The target was polyketide cyclase from Actinomycetes.

Target sequence: MANRERIESSIEIDAPPAQVWKVVSDLEGMGRRSPQCRKMIVRGGEVKRGTRTININRQGWKVWPTRSYVKVFEPERTLALKIAENGTVWTYDLEPTPTGTRLTEARTAPDGVAAISNTLTKYVLGGTDNFERGLQAGIEETLQKIKAEVEGR

Starting minibinder sequence: MKNESKKEKIYSLFSKFFSKFPDRFFFVFIFLAFYNGGGDDDNFPWSLDEILEFLENLLPLLEKEEEEEQ

Co-folded model of the target and the binder:
Amino acid sequence: MANRERIESSIEIDAPPAQVWKVVSDLEGMGRRSPQCRKMIVRGGEVKRGTRTININRQGWKVWPTRSYVKVFEPERTLALKIAENGTVWTYDLEPTPTGTRLTEARTAPDGVAAISNTLTKYVLGGTDNFERGLQAGIEETLQKIKAEVEGR
Amino acid sequence: MKNESKKEKIYSLFSKFFSKFPDRFFFVFIFLAFYNGGGDDDNFPWSLDEILEFLENLLPLLEKEEEEEQ
């Protein structure tokens, strides 16, 4: 199997879930946090279940579009985005802790990654294995940047 | 009428994109998605509105990132 079914990481943030949620749900701010998603354009203005986005992604000099929609929107608990072009679901789960919040970012591929996306990855983005190894590091970087933004760093 | 204006603006933005960033023009997903649009049922056509919105945001982003790399 060329694609991992679930890729995830967690981070401890010294802030209550409400403060973490404000940053996580600010989808247009994703370009400050994600190493690959450089801009997320929220259509319709409000972020809620069903909100659609247009995303500009970049890896080096390579640029490509994707679309997503908000699959789950449970304030202070869970945000999930489904990527239309590849079928993956990106999830942000908030769990309160005695000192703040545990934030988990995960990518799942419930039906596998779409064949069109595998073709593009194989020929355009440097191969499926290379792309997926970068996803783990990207998740960890995104979590660190969310933590920094929430904590005012 | 509105579709005609959107098509004209899309063409203008694509022309500017190619002129300014010809290497990136070939990797923009619109071209590749269009070429591969007959693949899986997970590959949905982009509307004119979606294409326009993507292009309107793409060029300023690329220009800003080029400035920051200098």

All structures and binding outcomes here were computed, not measured.

## Trial 1: D23E, E65D

Binder D23, in helix 2, had no steady target contact, while E65, in helix 3, formed salt bridges with target R38 and R58. Modeling suggested that, upon D23E and E65D, the binder retained about the same affinity. E23 grazed target W61, and the shorter D65 bridged only to target R38, apparently enough in this setting. The starting design remained the incumbent.

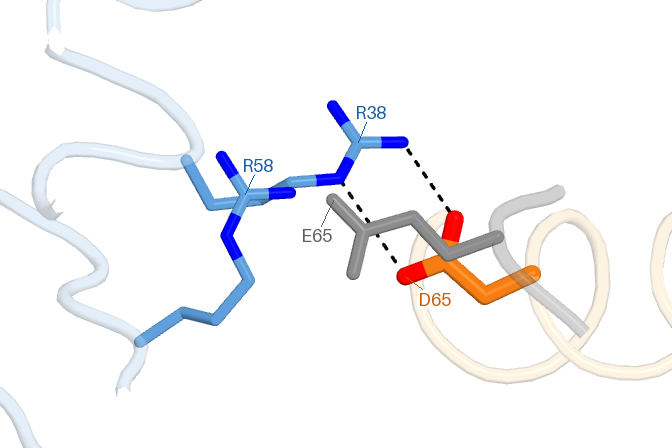
E65D beside target R38 and R58, with the old side chain gray, the new one orange and target residues blue. Each close-up shows one of several predicted models, with close polar atoms joined by dashes; some don't hold up in repeat predictions, and the text doesn't count them.

## Trial 2: F27Y, F29Y, E50T, E53R

In binder helix 2, F27 lay against target W61, K62 and V124, and F29 made no steady contact. In helix 3, E50 and E53 both paired with target R43, and E50 also with R67. With F27Y, F29Y, E50T and E53R in place, predicted binding was far weaker than the incumbent's. Y27 kept the same partners and Y29 stayed uninvolved, but T50 traded salt bridges for a hydrogen bond, and R53 brought positive charge near target R43. Poorer charge matching probably contributed to the rejection.

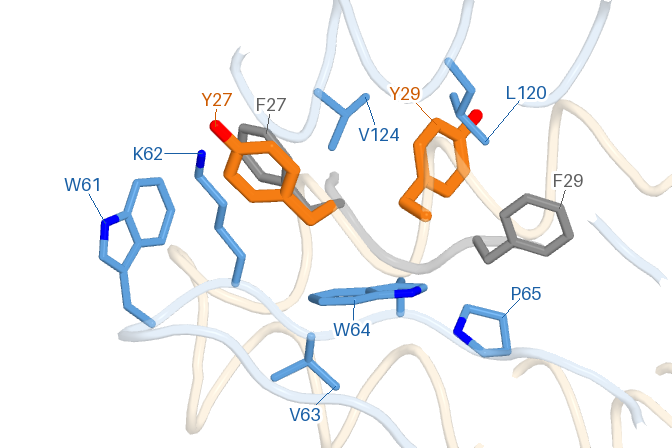
F27Y and F29Y, shown with target W61, K62 and V124.

## Trial 3: K16E, I30K, F54Y

Binder K16, in helix 1, and I30, in helix 2, lacked steady contacts, whereas F54, in helix 3, covered target I54, I56 and P65. Once the binder acquired K16E, I30K and F54Y, the complex was predicted to be more stable. Y54 preserved the aromatic packing, K30 brushed target Y123, and E16 found no partner. Binder N57 also gained a hydrogen bond to target K39. No edit could be credited alone, and all three were carried forward.

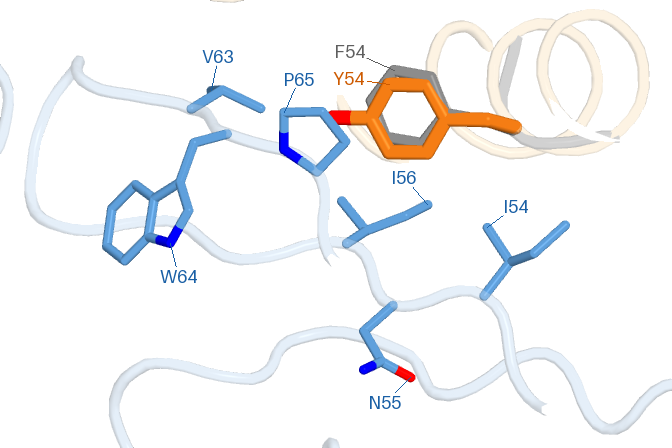
F54Y beside target I54, I56 and P65.

## Trial 4: F31A, Y35L, E65Q

In binder helix 2, F31 nestled among target W64, P65, L120 and V124, and Y35 hydrogen-bonded to the P65 backbone. Binder E65 paired with target R38 and R58. The F31A, Y35L and E65Q variant was dropped, being predicted to bind far worse. A31 scarcely reached the target, L35 lost the hydrogen bond, and Q65 held target R58 without a salt bridge. Lost hydrophobic burial and weaker polar pairing plausibly added up.

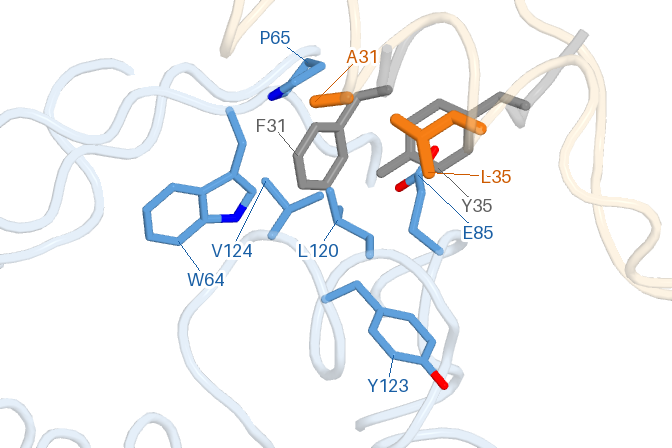
F31A and Y35L beside target W64, P65, E85 and L120.

## Trial 5: Y35T, L61F

Binder Y35 touched target E85 as well as the P65 backbone, and L61, in helix 3, rested on target R38, K39 and I56. Against the incumbent, Y35T with L61F likely lost on predicted binding, and neither was kept. T35 gave up the backbone hydrogen bond, and both F61 and binder N57 lost their contacts with target K39. Either change could have been responsible.

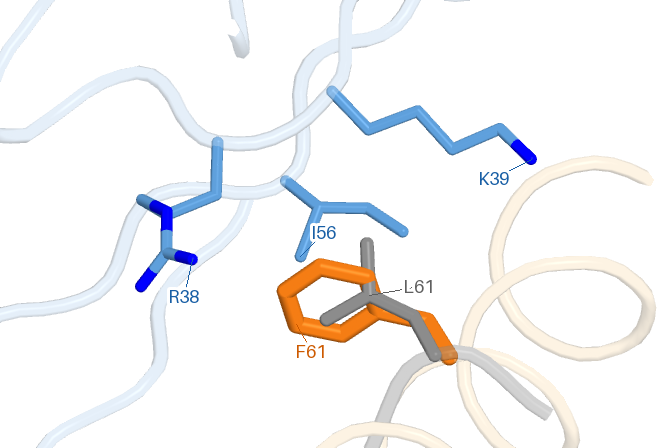
L61F beside target R38, K39 and I56.

## Trial 6: D23K, R24E, Y35T, G38E

In binder helix 2, D23 grazed target W61, R24 touched V63 but sat near the like-charged R58, and Y35 bonded to the P65 backbone. G38, in the binder's loop, had no steady partner. Modeling suggested that, upon D23K, R24E, Y35T and G38E, the binder gained affinity, so all four entered the incumbent.

E24 formed a salt bridge with target R58 and lay against W61 and V63, while the other new residues made little or no contact. Turning repulsion into attraction was the likeliest explanation, though it was not isolated. The Y35 hydrogen bond was evidently dispensable in this combination.

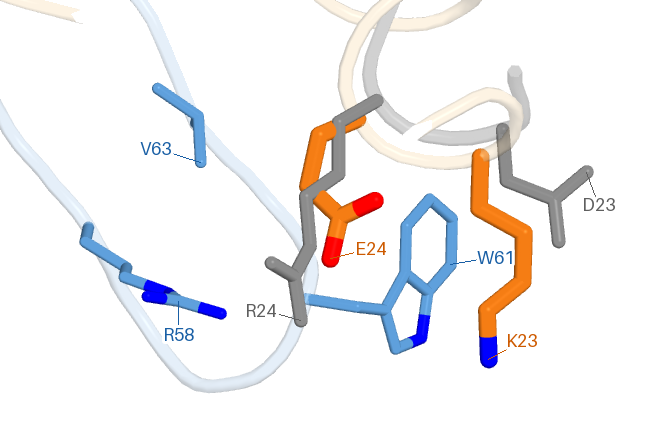
R24E and D23K beside target R58, W61 and V63.

## Trial 7: E24R, F27G

Binder E24 paired with target R58, and F27 spread across target W61 through W64, V124 and L125. With E24R and F27G in place, computed binding was weaker, and the incumbent stayed. R24 restored the like-charge pairing despite a hydrogen bond to the target W61 backbone, and G27 had no side chain to cover the hydrophobic surface. Both probably hurt, and glycine may also have loosened the helix.

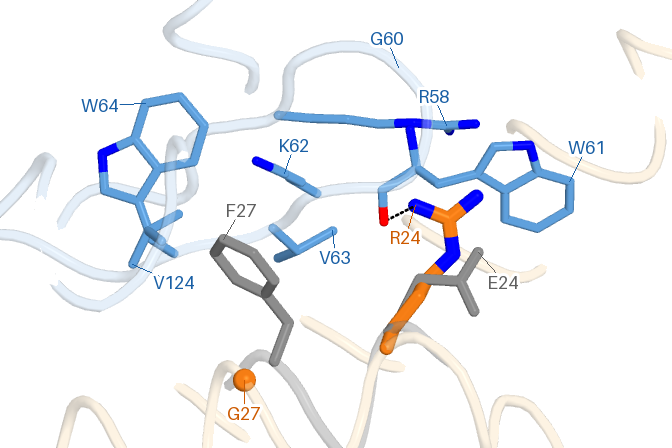
E24R and F27G beside target R58, W61, V63 and V124.

## Trial 8: E24Y, E53L

Binder E24 bridged to target R58, while E53 bridged to target R43 and touched I41 and I54. Given E24Y and E53L, the complex was expected to be less stable, so neither was kept. Y24 hydrogen-bonded to target R58, and L53 rested on target I41, R43 and I54. Both stayed engaged, but their neutral contacts apparently did not repay the combined loss of charge pairing.

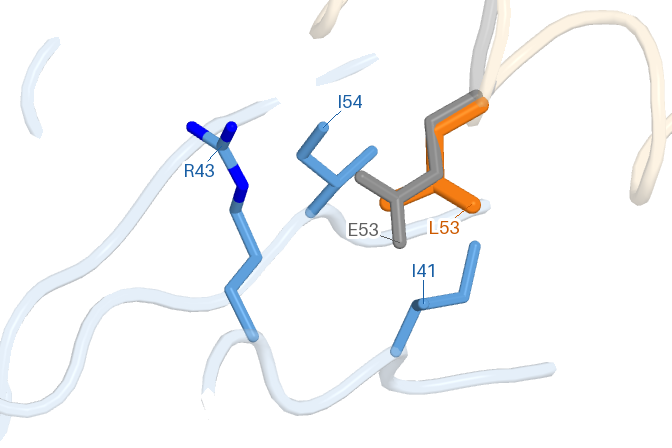
E53L beside target I41, R43 and I54.

## Trial 9: E53I, L61F, E67K

In binder helix 3, E53 paired with target R43, L61 leaned on target R38, K39 and I56, and E67 had no steady contact. Against the incumbent, E53I, L61F and E67K likely tied on predicted binding and were not adopted. I53 met target R43 and I54, F61 reached target R58 but left K39, and K67 stayed free. New packing may have offset the lost salt bridge and a lost hydrogen bond from binder N57 to target K39.

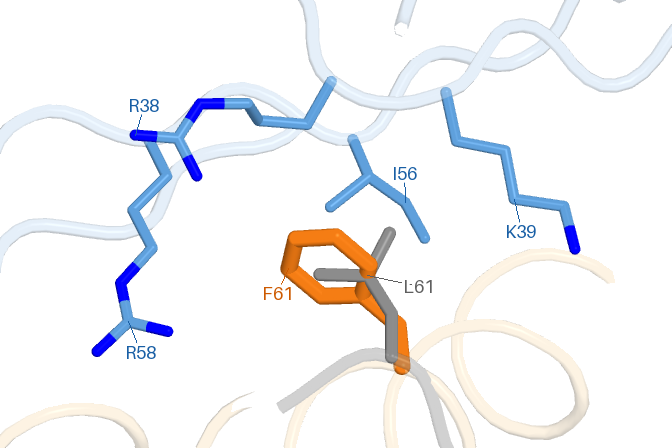
L61F beside target R38, K39, I56 and R58.

## Trial 10: F34G, E53Q, E65K, E69L

Binder F34, in helix 2, touched target V124. In helix 3, E53 paired with target R43, E65 with target R38 and R58, and E69 had no steady partner. The F34G, E53Q, E65K and E69L variant was discarded, with far worse predicted binding. It could not be placed reliably on the target, so its contacts were unknown. Removing acids and adding lysine opposite arginines was one plausible cause, and glycine in a helix another.

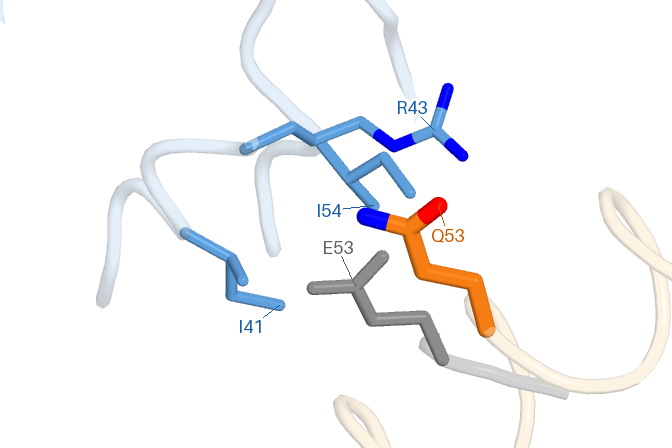
E53Q beside target I41, R43 and I54, with the variant laid onto the earlier design's pose.

## Trial 11: F34E, E53I

Binder F34 rested on target V124, and E53 lay over target I41 and I54 while bridging to R43. Modeling suggested that, upon F34E and E53I, the binder gained affinity, and both were carried forward. E34 lay against target Y123 and hydrogen-bonded to it, while I53 covered target I41, R43 and I54. In the binder's loop, D40 gained a salt bridge with target K82, and D42 settled against target Y69. E53I had earlier been part of a tie, which hinted at a role for F34E without isolating it.

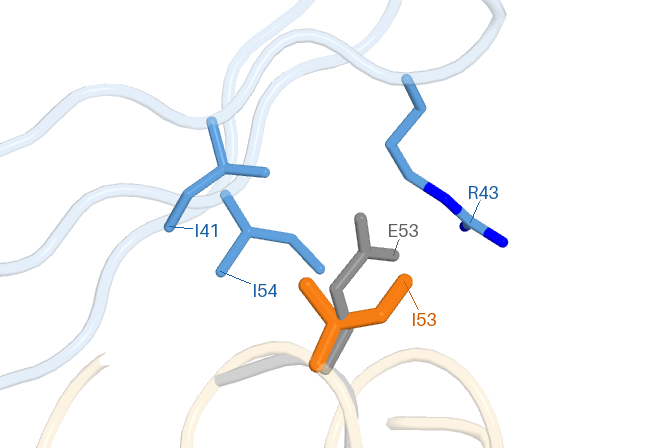
E53I beside target I41, R43 and I54.

## Trial 12: D42L, E65Q

Binder D42 hydrogen-bonded to target Y69 and bridged to K82, while binder E65 paired with target R38 and R58. With D42L and E65Q in place, predicted binding was weaker, and the incumbent stood. L42 kept only its packing against target Y69, and Q65 only uncharged contacts with target R58. Binder E24 also lost its bridge to R58. These basic sites appeared to prefer acids over neutral groups of similar size.

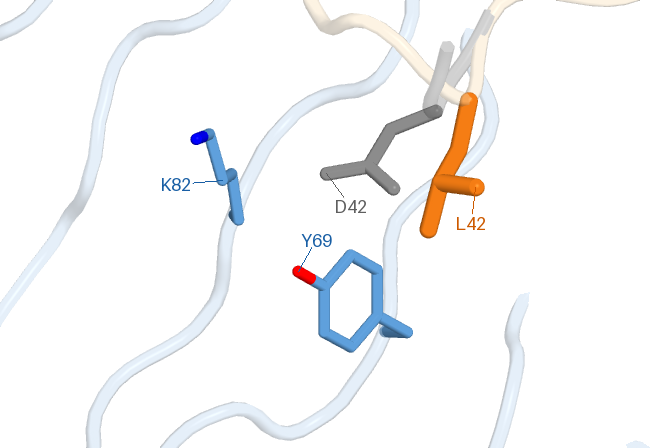
D42L beside target Y69 and K82.

## Trial 13: E24K, T35L, L61R

Binder E24 paired with target R58, T35 now touched target T119, and L61 sat on target R38 and I56. Once the binder acquired E24K, T35L and L61R, the complex was predicted to be far less stable, and the edits were rejected. No dependable arrangement emerged, so contacts could not explain the loss. The incumbent's geometry suggested that K24 and R61 would face repulsion from target arginines.

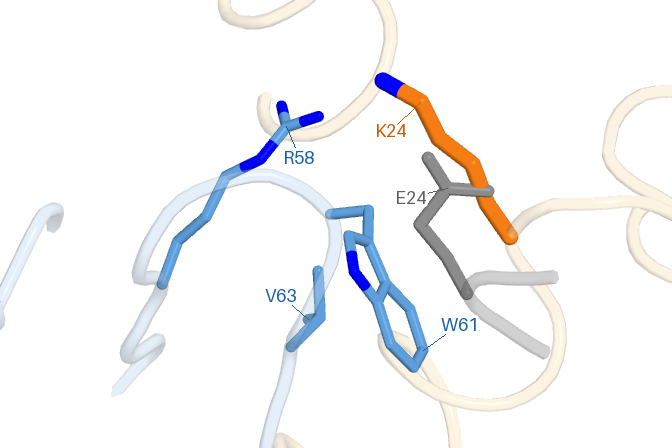
E24K beside target R58, W61 and V63, with the variant superimposed on the earlier design's pose.

## Trial 14: E24D, T35Y, D49E, Y54V

Binder E24 bridged to target R58, and T35 touched target T119. In helix 3, D49 grazed target R43, and Y54 covered target I54, I56 and P65. The E24D, T35Y, D49E and Y54V variant was dropped for far worse computed binding. Although E49 gained a salt bridge with target R43, D24 lost the one with R58, Y35 found no steady partner, and V54 reached only target P65. Side-chain reach therefore seemed to matter at binder positions 24 and 54, beyond charge or hydrophobicity.

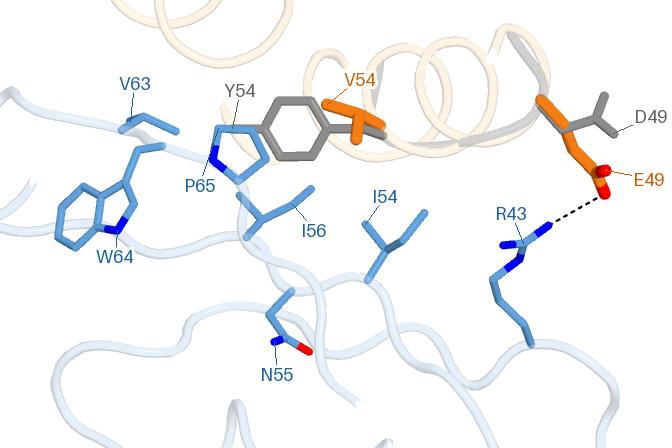
Y54V and D49E beside target R43, I54, I56 and P65.

## Trial 15: K30P, F31L

Binder K30 hydrogen-bonded to target Y123, and F31 fitted among target W64, P65, E85 and L120. Against the incumbent, K30P with F31L likely lost on modeled binding and was set aside. P30 lost target Y123, while L31 kept its partners except target E85. Proline may have distorted helix 2, and leucine may have filled the site less completely than the ring.

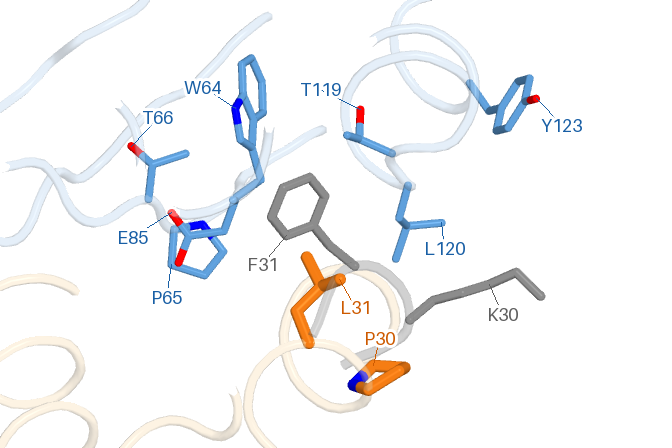
F31L and K30P beside target W64, P65, E85, L120 and Y123.

## Trial 16: K30E, E34K, E50M, I53L

Binder K30 and E34 hydrogen-bonded to target Y123, E50 bridged to target R43 and R67, and I53 covered target I41, R43 and I54. Modeling suggested that, upon K30E, E34K, E50M and I53L, the binder lost affinity, leaving the incumbent unchanged. The swapped charges still touched target Y123 but without hydrogen bonds, M50 offered only packing, and L53 lost target R43. The missing polar interactions were the probable cost.

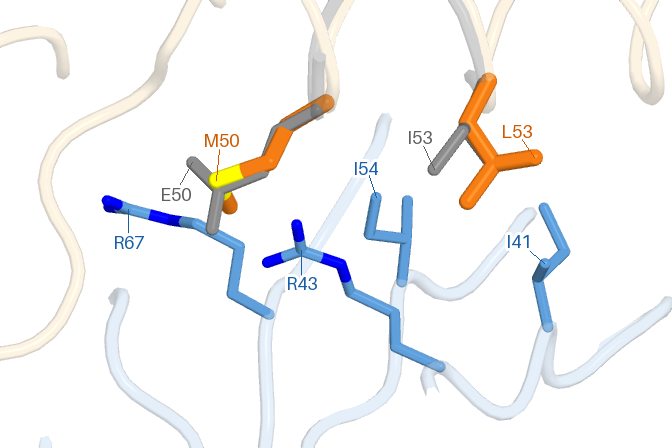
E50M and I53L beside target I41, R43, I54 and R67.

## Trial 17: F31I, N43I

Binder F31 contacted target W64, P65, E85 and L120, while loop residue N43 hydrogen-bonded to target R67 and touched A84. With F31I and N43I in place, predicted binding was weaker, and neither was kept. I31 reached only target W64 and P65, I43 merely brushed target R67 and E85, and binder D40 lost its bridge to target K82. Thinner packing and a less anchored loop could both have contributed.

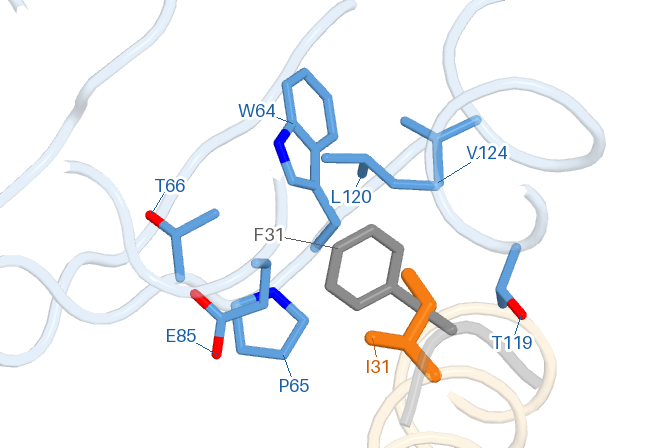
F31I beside target W64, P65, E85 and L120.

## The final design and what the predictions favored

The best design came from trial 11. It carried K16E, D23K, R24E, I30K, F34E, Y35T, G38E, E53I and F54Y, and was predicted to bind far better than the start, with a confidently modeled interface.

Final sequence: MKNESKKEKIYSLFSEFFSKFPKEFFFVFKFLAETNGEGDDDNFPWSLDEILIYLENLLPLLEKEEEEEQ

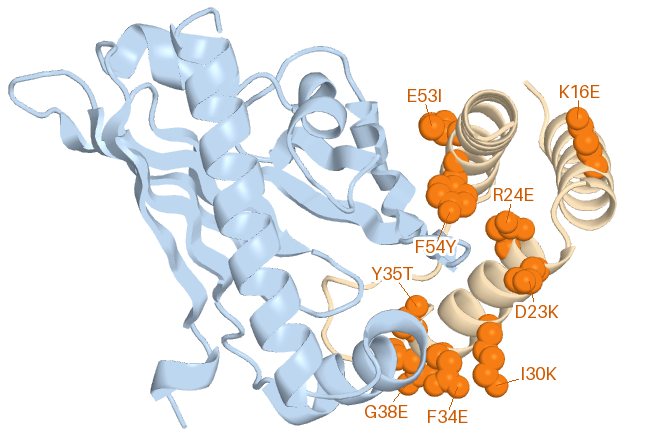
The whole final complex, with the target pale blue, the binder pale orange and side chains that differ from the start as orange spheres.

Because edits always came in groups, preferences at single positions remained inferences. The predictions favored a core of large aromatics: binder F27 and F31 between the target's W61 to P65 stretch and its L120 to V124 helix, and binder W46 and Y54 over target I54 and P65. Binder I53, L58 and L61 extended the packing along the target's strands, although W46 and L58 were never varied.

Around that core, the predictions favored acids facing the target's basic residues: binder E24 at R58, E65 at R38 and R58, E50 at R43 and R67, and D40 and D42 at K82. Binder position 53 was an exception, accepting isoleucine. Hydrogen bonds completed the interface, from binder K30 and E34 to target Y123, N43 to target R67, and N57 to target K39.

The predictions disfavored designs that put positive charge at binder positions 24, 53, 61 or 65, neutralized the acids at 24, 42, 50 or 65, shrank the side chains at 24, 27, 31 or 54, or introduced glycine or proline into helix 2.